# Side-chain swaps in a minibinder against a histidine phosphatase family protein

Target, a histidine phosphatase family protein from Acanthopleuribacteraceae: MRFMMLLMMAMGIWVQAGEVTLVYLVRHAEKVDSSDDAGLTEAGQARADKLATFFSRIPLAGVYATEYKRTQLTAAPVAKVAGQSVTVIGAREAGSLVKAVHAAKGKALFVAGHSNTVPQLIEMLGGPEVHIDHADYDNLFLLMIHDDRAVLQNFRFTP

Starting design, an 86-residue minibinder: EKKEKEESYAFPSDSGDFNLFVKKVTNLKTGESRLTILVLFFDVEKLNEKKIKEIAKAIQRALANPNFNEEAAKKLKEEIEKILKQ

Modelled complex:
């Protein structure tokens, strides 16, 4: 209860004994249809724009999406405010994204993925098992990696 | 089936020196809440023992507030910014 909250606070303040890699992960925003080339709805575009506002003051060393248009459209406003281009790593190439995370040691990355690939990547990076319902676009995952340990926080990001 | 209500707030600092994350989970049957506050600092050179103690006190006051909400979270972010600038 409140004792657990105090422990989380202490961890947040005392974590300074080395470099922490931050991985921000979102599922792609709301899509117009089920096609492989689907763009975003008006609500999805508003979500992507609000993510960009949030990240406008956060240094990002890279912004990643998959080969699907919806992930790239979700990531593009964030990439623009971060002064980055969107780097495409295929949805089936999670190992390449793990390598990018390790190469970005001590820095922060943004990843737009899918309801199945985001949980997969979190687990591959040492995080816990998570599930994303197909209608849920409100998760903002933050995976904090230090050495071989990973701590996940999930925050609801409602535009 | 919904037994809990979750509210989350995310506040990047204006300086870029930290992010504040707040999650509040309320048990809908009892009305009891639990609060998670996470502050991620990106520049540890701006921290010292005195500032850490002041920030911890600010967070402890937030944890003790049964009516903690988004406005209170924004005020906590501003308080932490003020402490870091001292």
């Amino acid at each position: 209860m409140r004792f657990m909250m105090l422990l989380m606070m202490a961890m947040g303040i005392w974590v300074q004994a080395g470099e922490v890699t931050l991985v921000y992960l979102v599922r792609h925003a709301e899509k117009v249809d089920s096609s492989d080339d689907a763009g975003l709805t008006e609500a999805g575009q508003a979500r992507a724009d609000k993510l960009a506002t949030f990240f406008s003051r956060i240094p990002l060393a890279g912004v990643y999406a998959t080969e699907y248009k919806r992930t790239q459209l979700t990531a593009a406003p964030v990439a623009k405010v971060a002064g980055q281009s969107v780097t495409v790593i295929g949805a089936r190439e999670a190992g390449s994204l793990v390598k990018a995370v390790h190469a970005a040691k001590g820095k922060a990355l943004f990843v737009a993925g899918h309801s199945n690939t985001v949980p997969q990547l979190i687990e591959m990076l040492g995080g816990p098992e998570v599930h994303i319902d197909h209608a849920d676009y409100d998760n903002l995952f933050l995976l904090m990696i230090h050495d071989d340990r990973a701590v996940l926080q999930n925050f609801r990001f409602t535009p | 089936e919904k037994k809990e209500k979750e509210e989350s707030y995310a506040f990047p600092s204006d300086s870029g020196d930290f992010n504040l994350f707040v999650k509040k989970v309320t048990n809908l049957k009892t009305g009891e809440s639990r609060l998670t506050i996470l502050v991620l600092f990106f520049d540890v050179e701006k921290l010292n023992e005195k500032k850490i103690k002041e920030i911890a006190k600010a967070i402890q006051r937030a944890l003790a507030n049964p009516n903690f909400n988004e406005e209170a979270a924004k005020k906590l972010k501003e308080e932490i910014e003020k402490i870091l600038k001292q």

The site on the target was largely hydrophobic. It included the methionine-rich N-terminal stretch from M1 to A10, the helix residue F54, the loop from R57 to P59, strand residues such as Y24, L142 and M144, and the segment from Q153 to F157. The starting design could not be placed on the target with confidence. All structures and binding effects described here are computed estimates and would need to be confirmed by experiment.

## 1. L63A

The first variant shortened L63 in binder helix 1, a residue with no established target partner. It was predicted to bind about as tightly as the starting design, which remained the current lead. No reliable pose emerged to show what the lost leucine bulk had been doing.

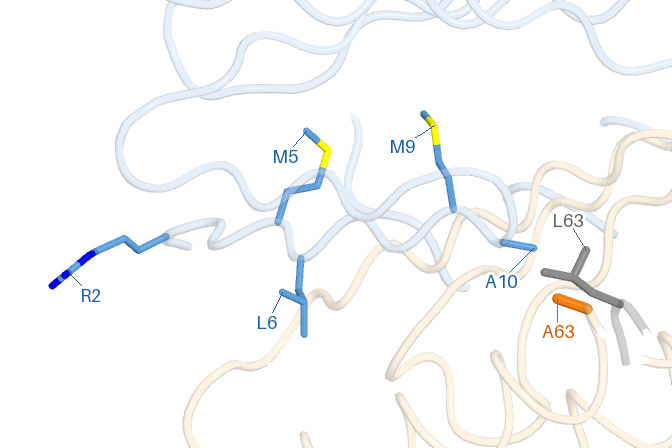
L63A near target R2, M5, L6, M9 and A10, with the old side chain in gray, the new one in orange and target residues in blue. The close-ups each come from a single predicted structure, whose polar contacts are dashed; only those that persist from model to model count as bonds in the text.

## 2. S8W

Tryptophan replaced S8 in binder strand 1, whose contacts were likewise unknown. The swap was computed to be unfavorable for binding and was dropped. The complex stayed uncertain, so crowding by the much larger indole ring was only a possible explanation.

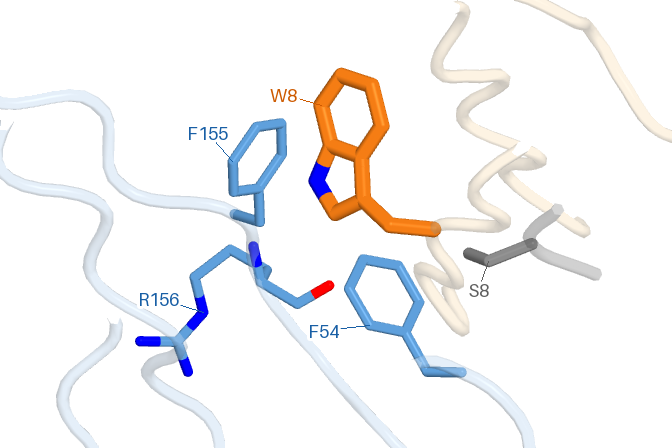
S8W with target F54, F155 and R156, the old binder overlaid on the new pose.

## 3. Y9E

Y9E exchanged an aromatic residue of binder strand 1, with no assignable contacts, for an acidic one. Its predicted effect on binding was neutral, and Y9 was kept. The added charge did not settle the binder on the target.

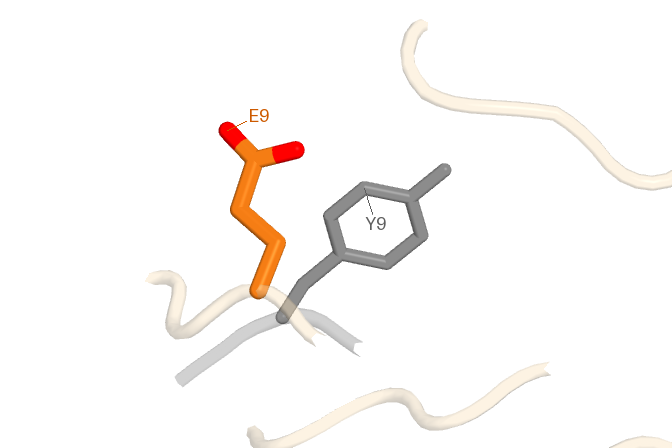
Y9E, with no target residue close enough to be drawn.

## 4. D14G

This swap removed the side chain of D14, a binder loop residue whose position against the target was undefined. The computed verdict was inconsequential, and the current lead stood. Losing a charge and freeing the backbone left the binding mode unresolved.

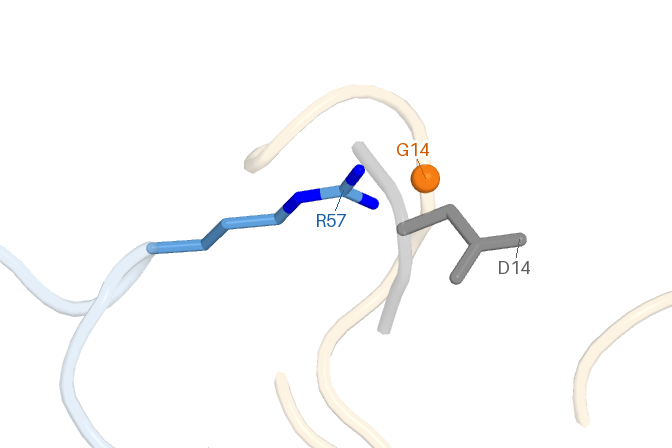
D14G beside target R57.

## 5. R34E

R34E reversed a charge in binder strand 3, where the arginine had no known partner. The variant was modelled as binding about as well as the current lead and was not adopted. Neither charge gave a dependable pose, so there was no evidence of a salt bridge to the target.

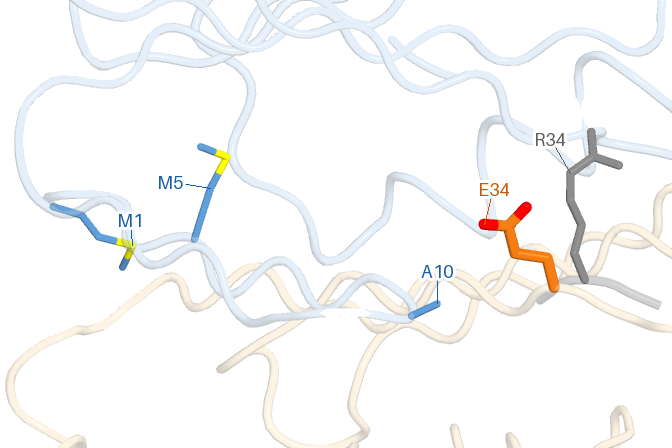
R34E with target M1, M5 and A10.

## 6. F21I and I55D

F21 in binder strand 2 became isoleucine and I55 in helix 1 became aspartate; neither original residue had defined contacts. The pair was predicted to be unfavorable for binding and was discarded. The placement remained doubtful. Losing the aromatic ring or putting a charge at a hydrophobic helix position could each have been responsible.

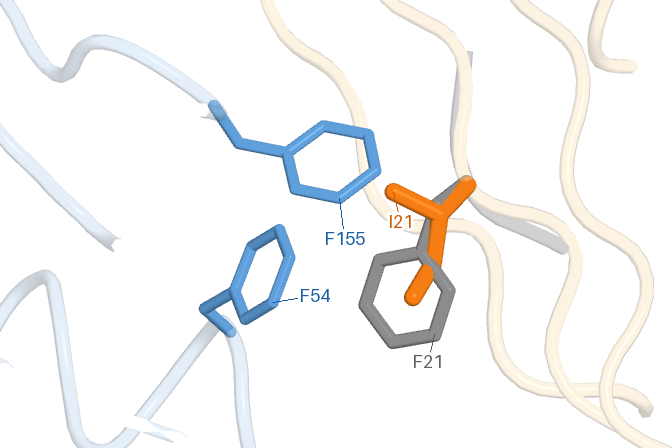
F21I with target F54 and F155, the old binder overlaid on the new pose.

## 7. F21Y and S33V

Binder F21 gained a hydroxyl, while S33 in strand 3 became valine, again with no earlier contacts to compare. The combined effect on predicted binding was neutral, and neither swap was kept. The pose was still unreliable. Tyrosine preserves the ring and valine generally suits strands, which may explain the tolerance.

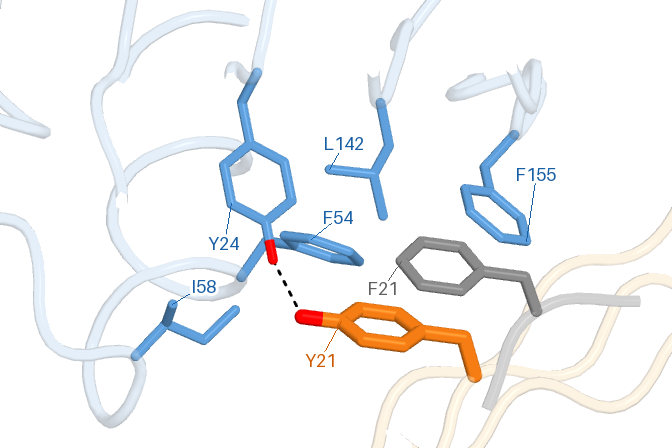
F21Y among target Y24, F54, I58, L142 and F155.

## 8. L38N and I52V

L38N made a position in binder strand 3 polar, and I52V trimmed one in helix 1; the partners of both were undetermined. The computed verdict was detrimental, and both were dropped. No trustworthy contacts explained this, although each swap removed nonpolar surface that might have supported the fold or an interface.

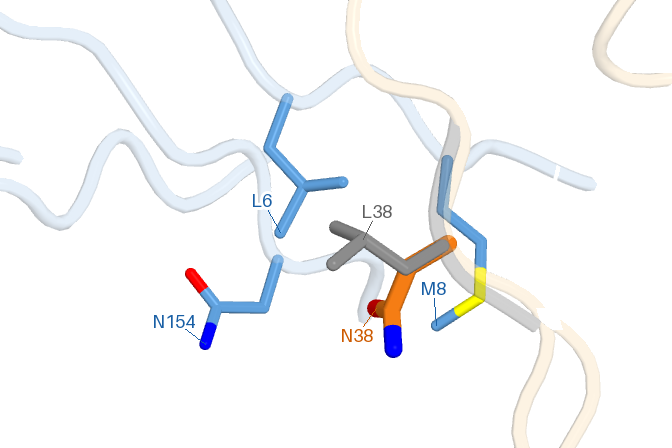
L38N with target L6, M8 and N154, the old binder overlaid on the new pose.

## 9. E6D

E6 in binder strand 1, not yet reliably located against the target, was shortened by one methylene. The resulting binder was expected to hold the target about as tightly as the current lead, which stayed in place. The swap conserved the charge and left the docking just as ambiguous.

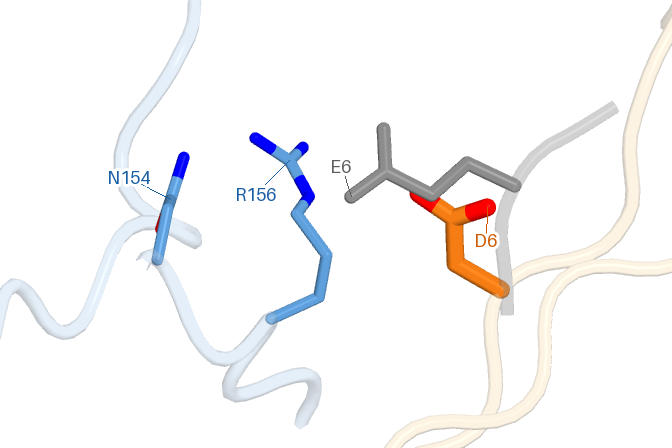
E6D near target N154 and R156.

## 10. V44A

Alanine replaced V44, a binder loop residue without established contacts. The swap was neutral for predicted binding and was not carried forward. Because neither design had a settled pose, the result said little about the value of this valine in a formed interface.

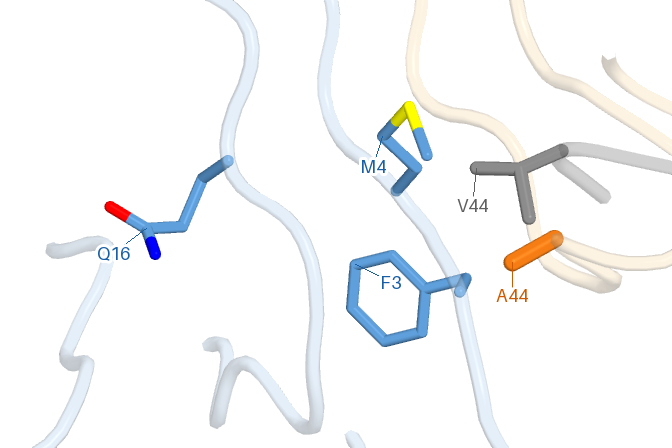
V44A with target F3, M4 and Q16.

## 11. A10L and I52M

A10L enlarged a side chain in binder strand 1, and I52M put a flexible, unbranched one in helix 1. Neither old residue had an identifiable partner. The effect on predicted binding was strongly favorable, and this variant became the current lead.

The binder now took a defined pose, with L10 packed against target F54 and F155 and M52 grazing target L6. Leucine plausibly reached aromatic surface that alanine was too short to cover. The swaps were not tried separately, however, so neither could be given the credit alone.

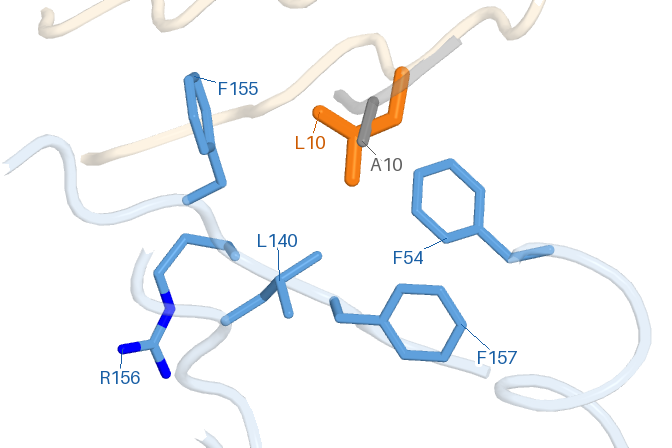
A10L among target F54, L140, F155, R156 and F157.

## 12. N19S

N19 in binder strand 2, which rested against target I58, was changed to serine. The computed verdict was beneficial, and N19S joined A10L and I52M in the current lead.

S19 only brushed target I58, but binder F42 now packed on that residue and binder L10 reached target F157. Binder F21 lost its contact with target L142. A smaller polar side chain may have made room for neighboring hydrophobic groups to fit together.

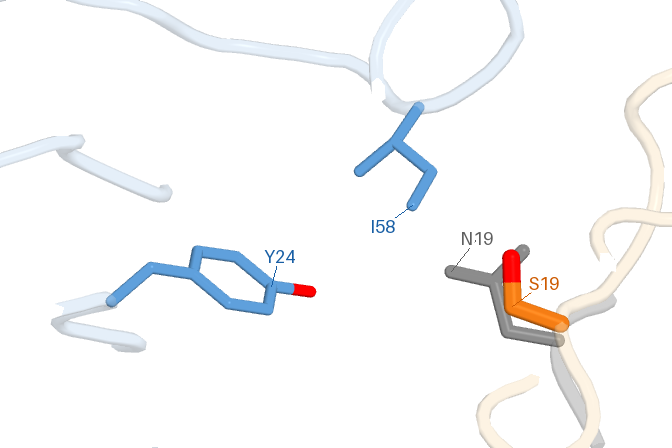
N19S with target Y24 and I58.

## 13. D14R and F42H

Two binder loop residues changed: D14, whose backbone hydrogen-bonded to target R57, became arginine, and F42, which lay against target I58 and P59, became histidine. Predicted binding roughly matched that of the current lead, and the pair was not retained.

The hydrogen bond survived the charge reversal, as a backbone interaction can. H42 kept both partners and added target F3, while binder L40 gained target L22 and binder L10 lost target F157. The histidine ring appeared to be an adequate substitute in this combination.

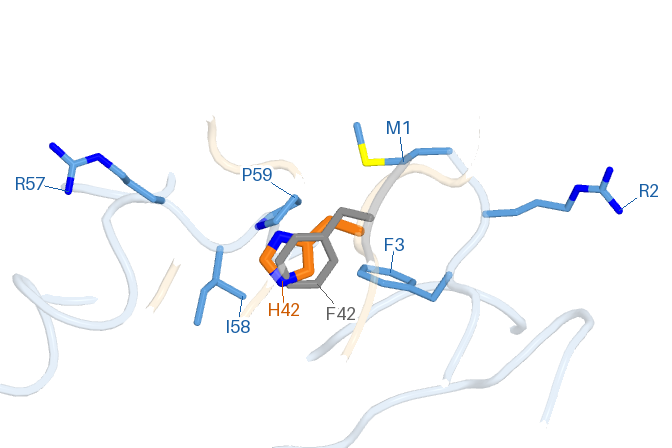
F42H with target M1, R2, F3, R57, I58 and P59.

## 14. A56M

Methionine replaced A56 in binder helix 1, which made only glancing contact with target I13. The swap was predicted to be highly unfavorable for binding and was rejected.

M56 packed against target L7, and binder F42 lost target I58. The longer side chain may have disturbed how the helix sat against the target's N-terminal stretch, outweighing its new hydrophobic contact.

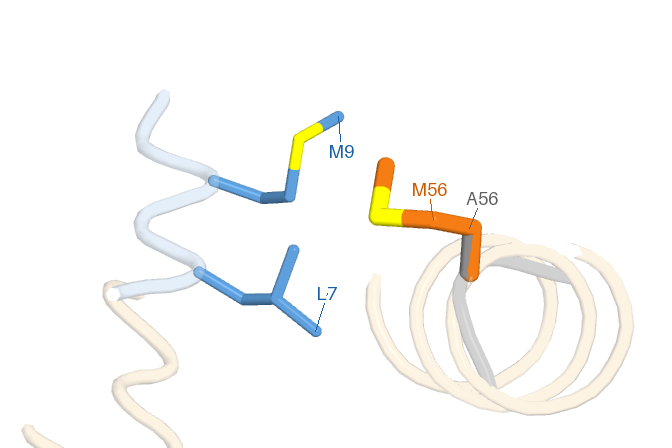
A56M with target L7 and M9, the old binder overlaid on the new pose.

## 15. I37L

I37 in binder strand 3, lightly touching target M8, was exchanged for its isomer leucine. The modelled effect on binding was severely detrimental, so I37 stayed.

L37 skimmed target M9 instead, the pose shifted, and binder V44 lost its packing on target M4. Beta-branched isoleucine favors strands, and its shape may have maintained the alignment of the two proteins despite little direct contact.

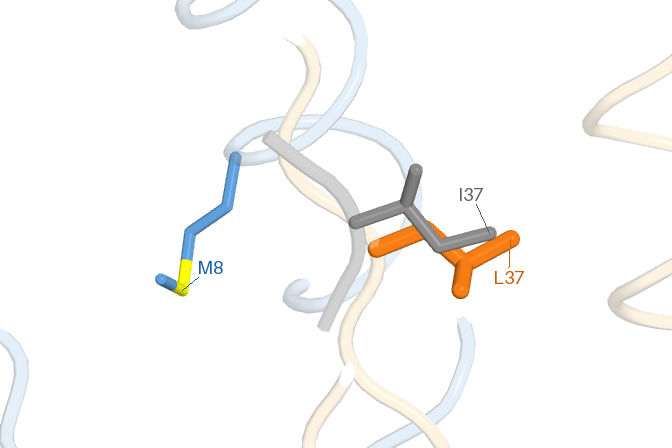
I37L beside target M8.

## 16. M52E

Binder M52, which in the current lead packed on target L6, became glutamate. The computed verdict was strongly detrimental, and methionine was retained.

The variant could no longer be docked with confidence. A carboxylate is costly to bury against a leucine, so the likely cause was a charge introduced into a nonpolar contact.

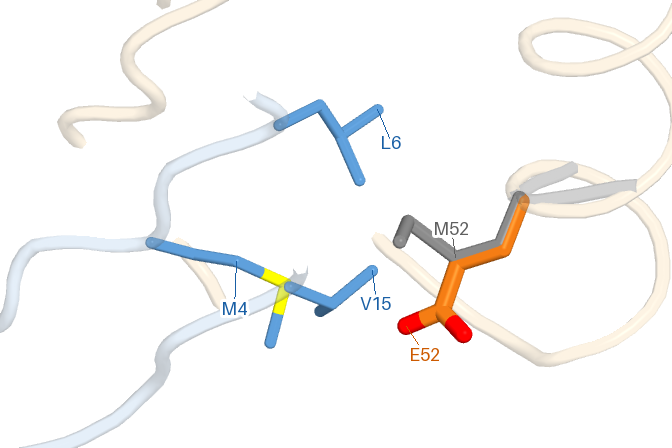
M52E with target M4, L6 and V15, the variant overlaid on the earlier design's pose.

## 17. F42Y

F42Y added a hydroxyl to the binder loop ring that covered target I58 and P59. The variant was predicted to be about as tight a binder as the current lead and did not replace it.

Y42 kept target P59 but lost I58. Packing a ring against the proline was apparently sufficient, which also suggested that the lost I58 contact alone did not explain the A56M result.

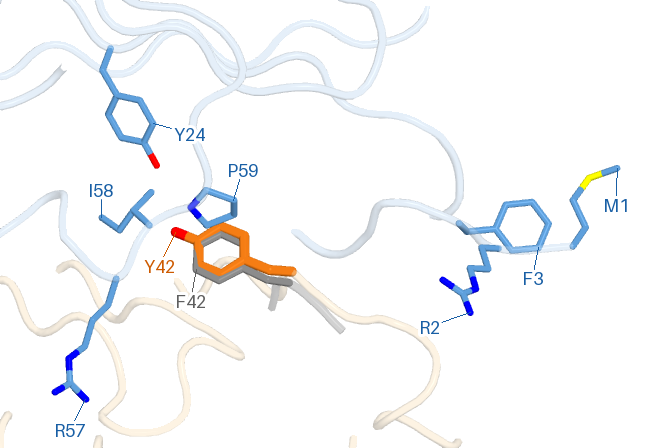
F42Y with target residues including F3, Y24, R57, I58 and P59.

## 18. F11V and F42I

Two binder phenylalanines became smaller branched residues. F11 in strand 1 had marginal contact with target F54, and F42 sat against target I58 and P59. Together the swaps were very unfavorable for computed binding, and neither was kept.

V11 had no persistent target contact. I42 retained target P59 and made a backbone hydrogen bond to target R2, while binder L40 and L63 picked up target L22 and M9, respectively. These gains evidently did not compensate. The cost could have come from losing the ring at 42, from losing support that F11 gave the binder's fold, or from both.

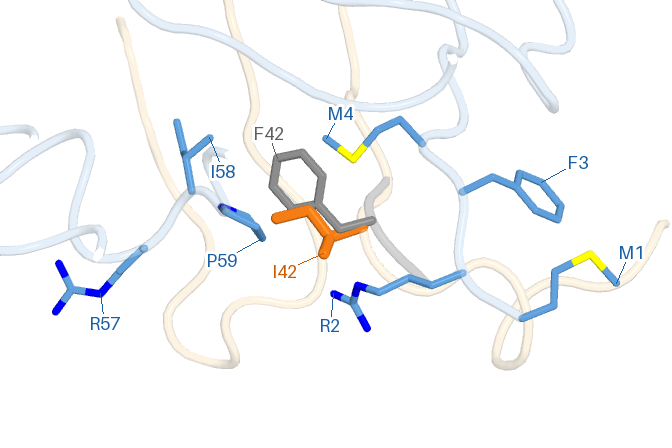
F42I with target residues including R2, F3, M4, I58 and P59.

## The final design and what the target wants

The best design overall was variant 12, which carried A10L, I52M and N19S. It was predicted to bind far better than the starting design and had a confidently modelled interface.

Final design: EKKEKEESYLFPSDSGDFSLFVKKVTNLKTGESRLTILVLFFDVEKLNEKKMKEIAKAIQRALANPNFNEEAAKKLKEEIEKILKQ

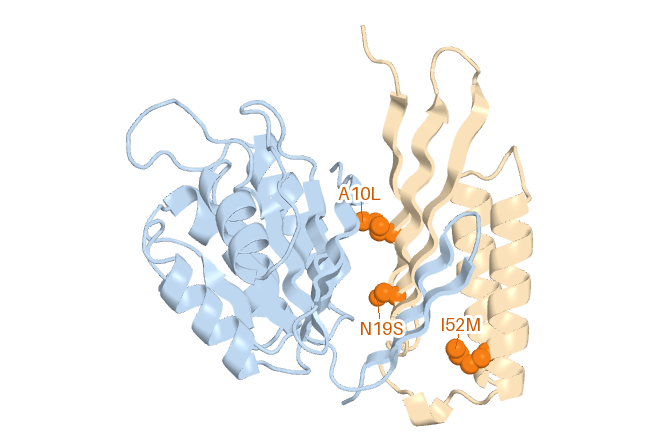
The whole final complex, with the target in pale blue, the binder in pale orange and side chains that differ from the start as orange spheres.

The predictions favored hydrophobic cover over three parts of the target. At the aromatic patch, binder L10 packed on target F54, F155 and F157, supported by binder P12 on F54 and binder F21 on target Y24, F54 and F155. At the target's I58 and P59 loop, they favored a small serine at binder position 19 and accepted each ring tried at 42: phenylalanine, tyrosine or, alongside D14R, histidine. Along the N-terminal stretch, nonpolar binder residues supplied the contacts, with F41 and M52 on target L6, V44 on target F3 and M4, and I59 on target M8.

Binder L38 also covered target M144, and polar residues completed the interface. Binder S8 hydrogen-bonded to the backbone of target R156, binder E6 packed on the same residue, and binder K23 hydrogen-bonded to target Q153 and the N154 backbone.

On the binder, the predictions argued against tryptophan at 8, a negative charge at 52, methionine in place of the small A56, and leucine in place of the beta-branched I37. Paired swaps that removed aromatic or nonpolar surface at 21 and 55, 38 and 52, or 11 and 42 were also disfavored. Light contact with the target did not make a position safe to change, and new contacts did not by themselves improve predicted binding.